# Designing a minibinder against bacterial DinB

The binder covers a mostly helical surface of the bacterial damage-inducible protein DinB. Hydrophobic side chains form a patch there, with arginines to one side and acidic residues running from a helix into a loop on the other.

Target sequence: MATRQQLQQLFQFDLWSARKLTDTLLASSDFPEKAACFAFLSHIVNVQKHWFQRVVIIDLEPVDTWHEYEPGSLKRKARESAQLWIDLIGDHEVDLSAMISHRSSSGEERFLPIEEVCRHLIVHGQHHRAQVALMLGKGGVKAPKVDFNHFSQAEGVRRFYS

Starting binder, 69 residues: EVELDEEEYEELDREVDEAVKAIFKALGGKIFEELAISRGRRRVLLKAVLKVELGEIMRAEKAARLAAQ

The two are predicted to dock like this:
């Protein structure tokens, strides 16, 4: 119960931070790293899509995790992805301890529970958003504050942890 | 590109939820038996597919409405 609500809140944070960075990028003047910033934001969504397909579907066409969405569609893609995970986590007939198989880059088959996939996706997303914030700074653009503490204070979501 | 606003997304979510309920009632989940996945994951999968399909319809209808203005 508390774990599900906490994981759902993390995907709400993921979407919130994706929207803030995307809006900042869309409003910014051009700079050398701007295309790479959009590519990293697309990558976060694609990795979420890749894992979602593994949880709900066994055999689909592989996701190109570096596929680049149109900048104007990126917020919609991020919303769609985050909401799918929020719905999955909120479905009490989905066992978050159920093991999901995946194949590493070396070809080795590995297993992890759905709740670990969720945590991986959030950490992975924050890792790449830190890269985007750095590239924004290199481009002379003030990066918005997208750490979890600012999300928690701004959105009044701290109560989900109690 | 035409995007839905927050109220339109809430309408989409309601329509998807009702469609999922109707499909599960009519078919009992047989459409997903070969996937060897739980009832919850079957429901989430169906919801995901419907959000894509109905969302595209809603965006297309909105685009047509705006073009007529």

All structures and binding outcomes here come from computation, not measurement. Each step makes one replacement in the working design, the best binder so far, and is compared with it.

1. Q: What does R41→F do in the binder's second helix? A: Computed binding goes down. The arginine touches target V55 and V94 and hydrogen-bonds to the V55 backbone, whereas the variant cannot be placed reliably. Phenylalanine has no side-chain donor, so losing that bond is a plausible cause.

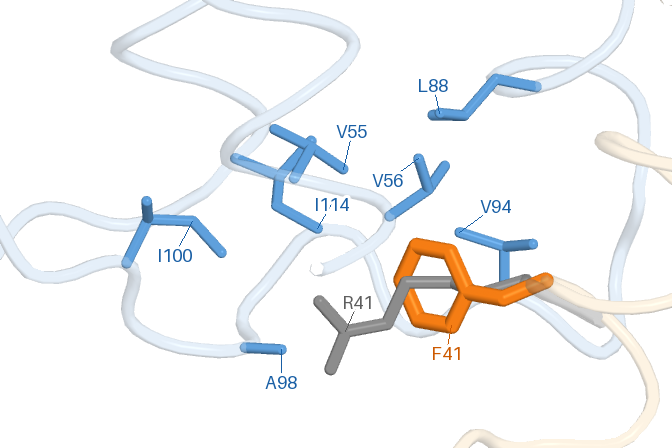
R41→F near target V55 and V94, with the old side chain gray, the new one orange and target residues blue. Throughout, dashed lines are the polar contacts of just the one model drawn; the description keeps to bonds found in a majority of the models.

2. Q: How does Y9→W fare in the first helix? A: The prediction is essentially unchanged. Tyrosine lies against target R79, and the larger tryptophan reaches R76 too. Meanwhile, binder R59 loses its salt bridge to target E80, perhaps offsetting the gain. The working design keeps tyrosine.

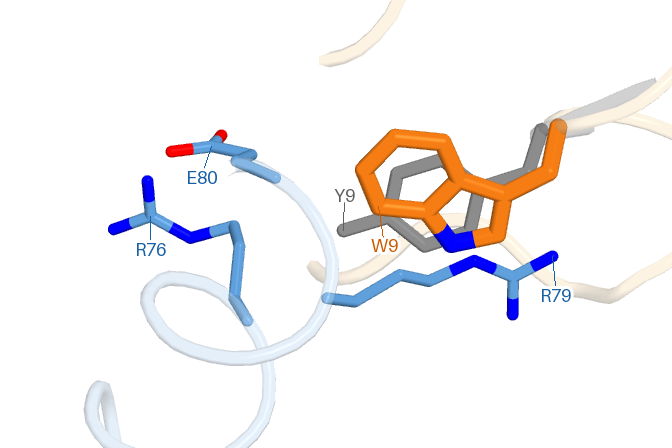
Y9→W with target R76, R79 and E80.

3. Q: What happens with V44→F in the second helix? A: It is computed to be highly unfavorable. Valine nestles against target F52, L88 and D91, and with phenylalanine no dependable binding arrangement emerges. Both are hydrophobic, which points to size or shape as the problem.

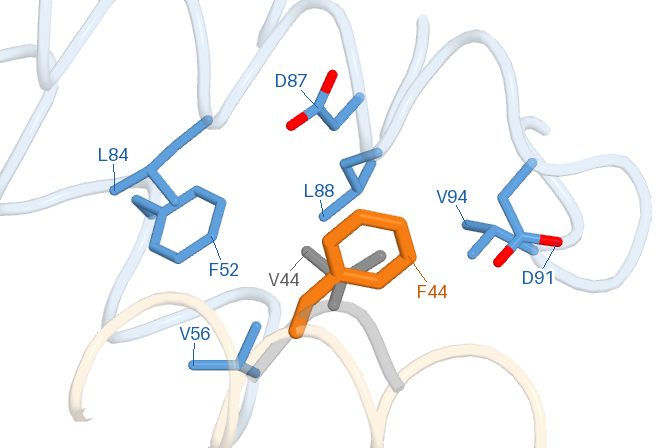
V44→F among target F52, L88 and D91.

4. Q: And G40→H, early in the same helix? A: The modelled interaction gets much weaker. Glycine only grazes target D91, E93 and V94, and the histidine variant's position is uncertain. The target loop may pass too close to leave room for a ring.

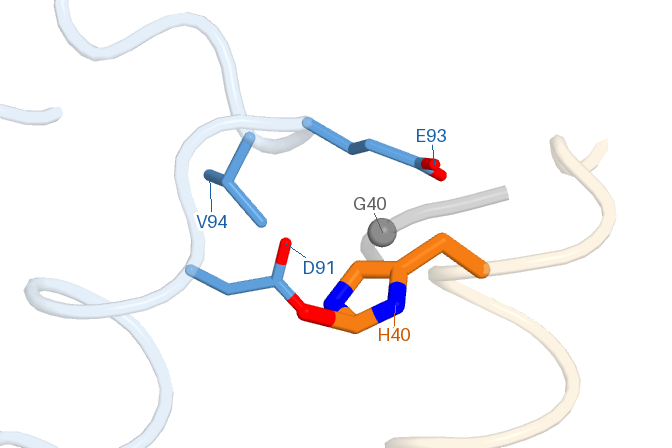
G40→H beside target D91, E93 and V94.

5. Q: What about V44→Y? A: It comes out far behind in the prediction. Valine's fit against target F52, L88 and D91 gives way to an unreliable model of the complex. Tyrosine's hydroxyl could in principle bond to D91, but its ring probably crowds the site as phenylalanine's would.

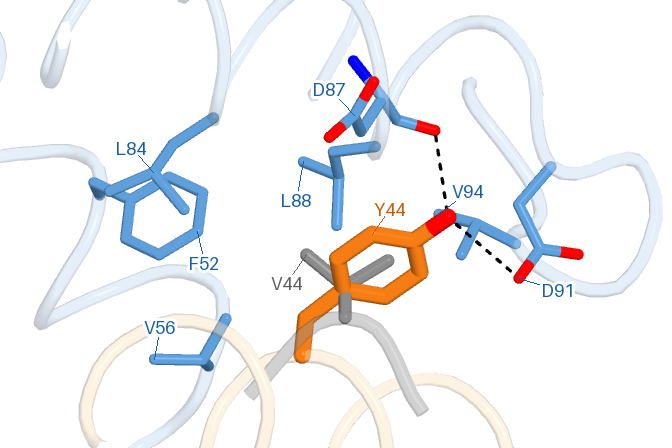
V44→Y with target F52, L88 and D91.

6. Q: How does the charge reversal E6→K play out in the first helix? A: Computed binding stays about level. Glutamate's salt bridge to target R79 disappears, the lysine sits near the like-charged target R159, and binder R41 loses touch with target V94. These contacts do not explain the neutral result, though the bridge appears dispensable. E6 stays.

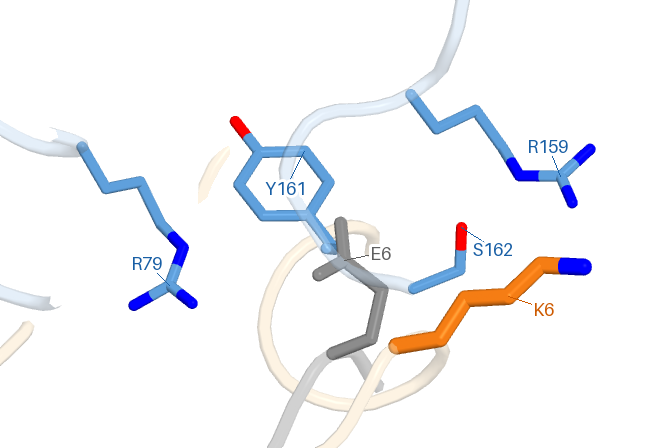
E6→K with target R79 and R159.

7. Q: What follows from R43→Q in the second helix? A: Computed binding drops sharply. Arginine forms salt bridges with both D91 and E93 of the target, while the variant has no trustworthy placement. Glutamine is polar but shorter and neutral, so it presumably cannot satisfy this acidic pair.

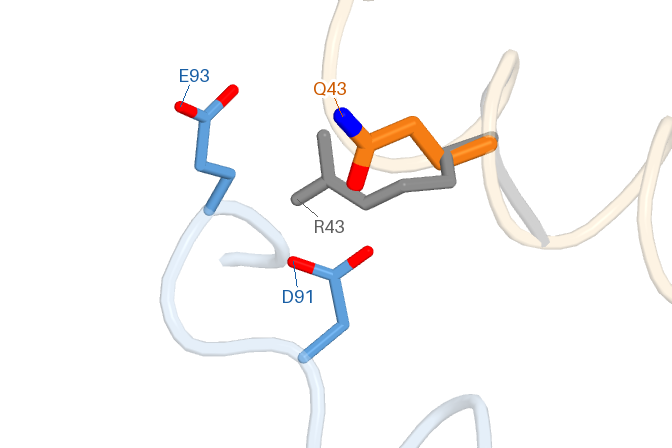
R43→Q facing target D91 and E93.

8. Q: Where does R59→E, later in that helix, leave the design? A: Behind in the prediction. The arginine rests against target R76 despite their like charges and forms a salt bridge with target E80. Glutamate might suit R76, but it would repel E80, which may be why the variant finds no convincing fit.

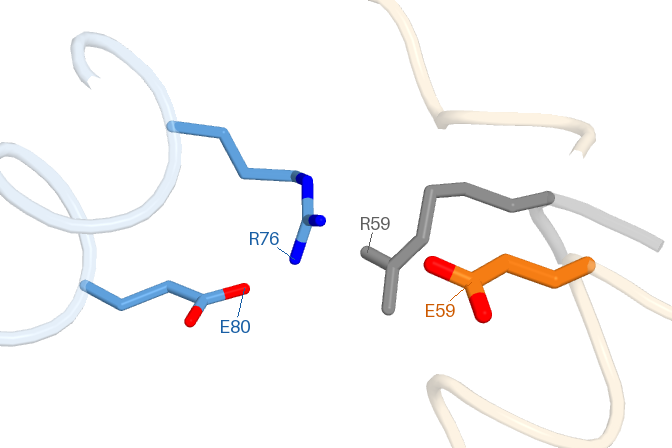
R59→E with target R76 and E80.

9. Q: What is the effect of S38→N, in the loop before the second helix? A: The modelled interaction is about as strong as before. Serine merely brushes target E93, and asparagine makes no lasting contact. Binder R41 also slips off target V94. Position 38 seems peripheral, and serine remains.

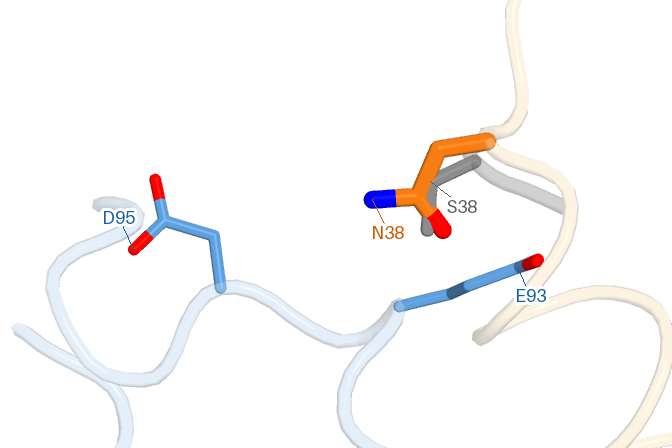
S38→N near target E93 and D95.

10. Q: How does E3→R do in the binder's opening loop? A: It is computed to be very unfavorable. Glutamate lies along target R76 and forms a salt bridge with it, but the variant cannot be positioned with confidence. Trading attraction for repulsion is the likely reason.

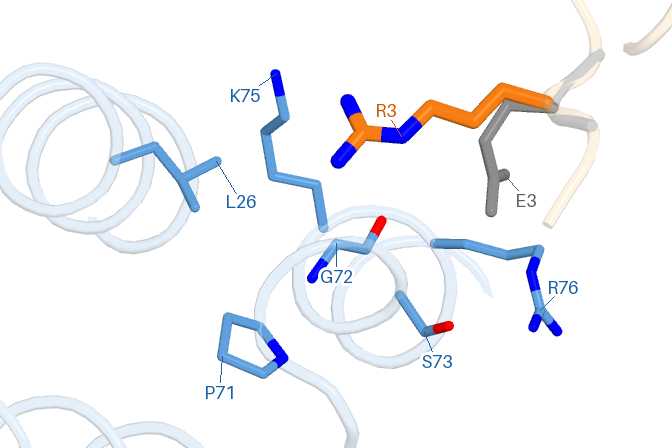
E3→R near target S73 and R76, with the variant laid onto the earlier design's pose.

11. Q: What does R43→G bring? A: A much weaker modelled interaction. Without a side chain, the bridges to target D91 and E93 cannot form, and the binding mode becomes uncertain. Glycine can also destabilize a helix, but the similar result with glutamine suggests the missing charge is the shared cause.

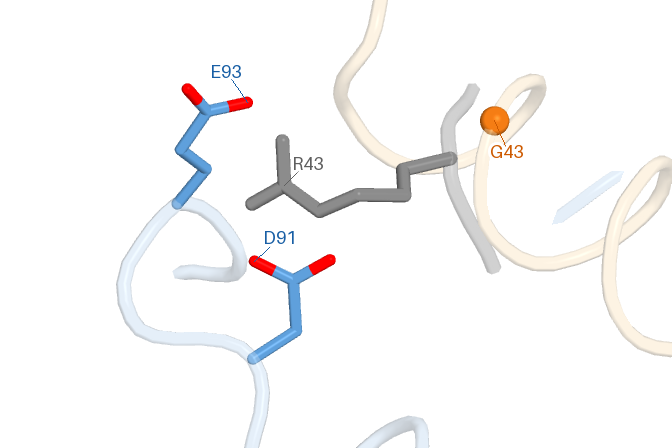
R43→G beside target D91 and E93.

12. Q: And E3→K? A: This variant falls far behind in the prediction. Glutamate's pairing with target R76 is again replaced by an unsettled model. Lysine and arginine differ in shape but share a positive charge, which strengthens the case for repulsion.

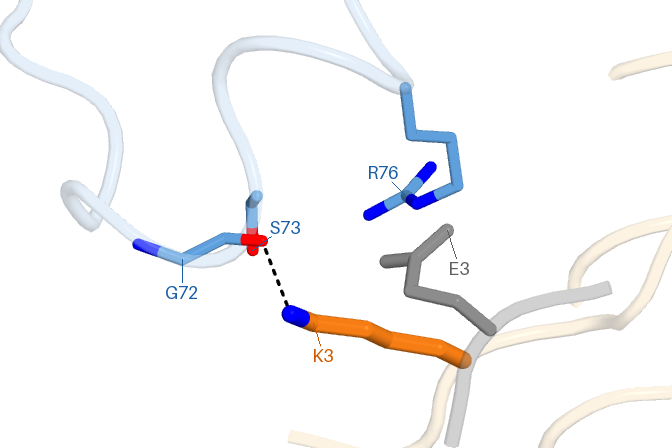
E3→K with target G72, S73 and R76.

13. Q: How does K51→R fare in the second helix? A: Computed binding goes up substantially. Lysine makes a salt bridge with target D87, and arginine keeps it while also leaning against target Q83. Its broad, flat guanidinium group probably covers this helix surface better, even though binder R41 loses contact with target V94. R51 enters the working design.

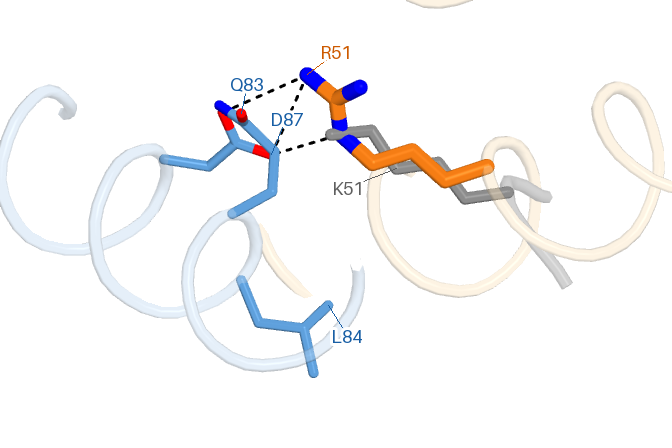
K51→R with target Q83, L84 and D87.

14. Q: What does V44→Y do with R51 in place? A: The modelled interaction weakens greatly. Valine still meets target F52, L88 and D91, and the tyrosine variant again lacks a credible placement. The gain at position 51 apparently does nothing to relieve crowding here.

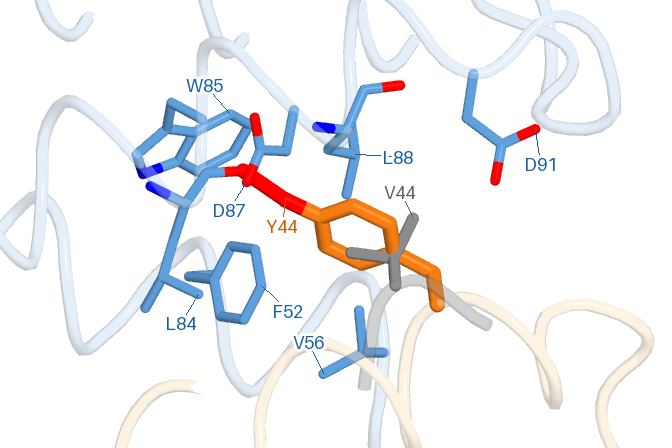
V44→Y amid target F52, L84, L88 and D91.

15. Q: What comes of I37→L, in the loop before the second helix? A: It is computed to be favorable. Isoleucine hardly reaches target V56, while leucine settles against both V56 and I57. The two are the same size, so leucine's branch, farther from the backbone, probably reaches this hydrophobic edge better. L37 is carried forward.

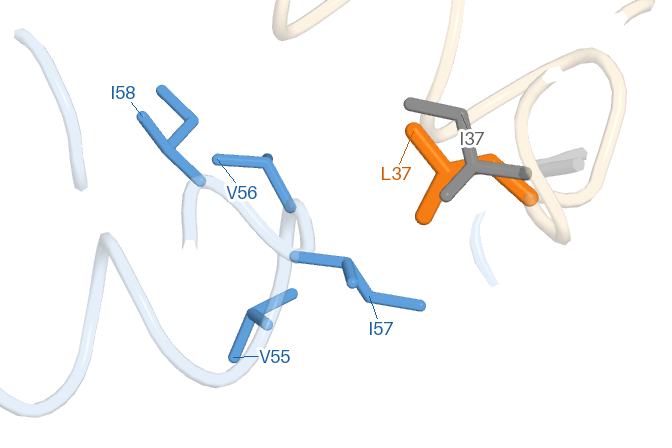
I37→L beside target V56 and I57.

16. Q: How about R39→Y, near the start of the second helix? A: Computed binding goes down. Arginine lies against target E93 and forms a salt bridge with it, whereas tyrosine just skims it. A neutral ring seems a poor substitute for a positive charge beside this acidic loop.

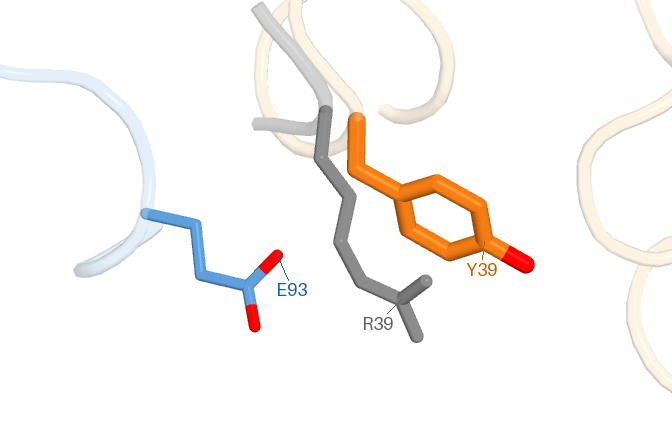
R39→Y next to target E93.

17. Q: What does Y9→W do alongside binder L37 and R51? A: It comes out ahead in the prediction. Tryptophan again extends the contact from target R79 to both R76 and R79, and broad aromatic rings generally pair well with arginine. Unlike in step 2, no contact is lost elsewhere, which may explain the difference. W9 joins the working design.

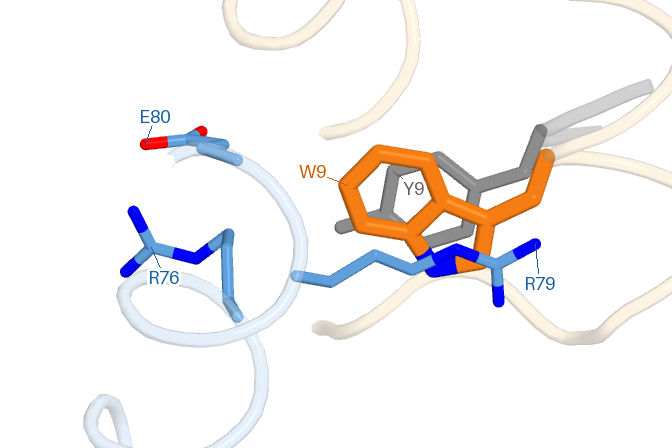
Y9→W with target R76, R79 and E80.

18. Q: What happens with A48→K in the second helix? A: The replacement is computed to be strongly unfavorable. Alanine sits against target F52, and the lysine variant has no reliable bound arrangement. A long, charged side chain probably fits neither the space nor the hydrophobic surroundings.

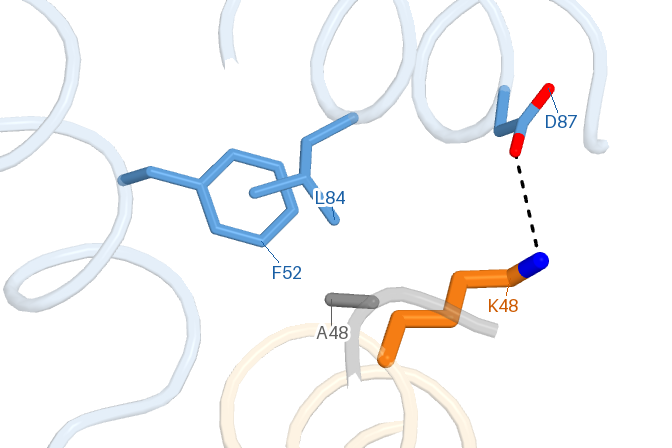
A48→K with target F52, L84 and D87.

19. Q: What is the result of G40→R? A: Computed binding falls steeply. Glycine lightly touches target D91, E93 and V94, yet arginine holds no steady contact, despite the acids on offer. Binder L37 and L45 also lose target V56, and binder R39 no longer rests against target E93. Together with the histidine result, this suggests that bulk here displaces the binder.

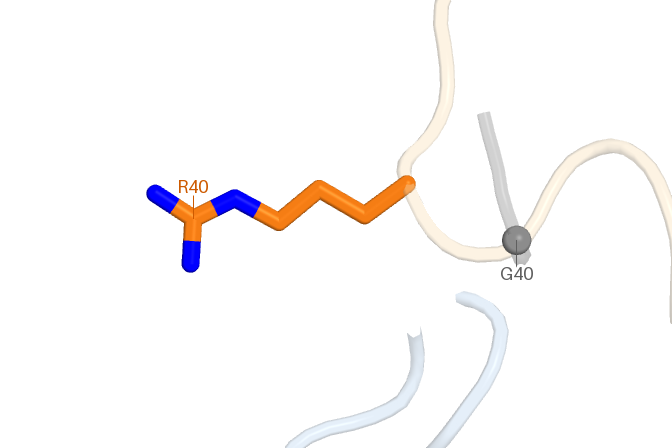
G40→R with the old binder laid onto the new pose and no target residue close enough to be drawn.

The best design overall carries Y9→W/I37→L/K51→R. It comes out far ahead of the starting binder in the prediction, and its interface is modelled with confidence.

Final binder: EVELDEEEWEELDREVDEAVKAIFKALGGKIFEELALSRGRRRVLLKAVLRVELGEIMRAEKAARLAAQ

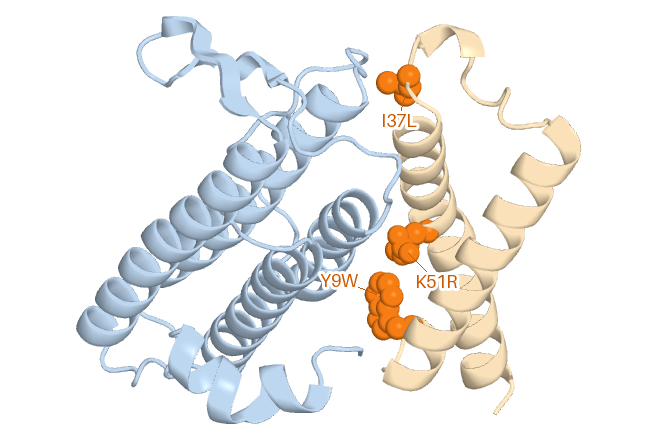
The whole final complex, with the target pale blue, the binder pale orange and the side chains that differ from the start as orange spheres.

So what does this target want? At the hydrophobic patch, the predictions favor compact side chains: binder V44 against target F52 and L88, and binder A48 against F52. Binder L37 and L45 cover target V56, with leucine preferred to isoleucine at 37. Avoid aromatic rings at binder position 44, lysine at 48 and bulky replacements for G40.

Along the acidic side, the predictions favor arginines: binder R39 for target E93, binder R43 for target D91 and E93, and binder R51 for target D87 and Q83. Removing the charge at 39 or 43 lowers computed binding. Binder R41, which hydrogen-bonds to the target V55 backbone, is preferred to phenylalanine.

Around target R76 and R79, the predictions favor glutamate at binder position 3 and, with L37 and R51 present, tryptophan at 9. Avoid a positive charge at 3. Binder R59 is preferred to glutamate, although its bridge to target E80 is absent from the final model. Binder positions 6 and 38 look more forgiving, each tolerating the one replacement tried.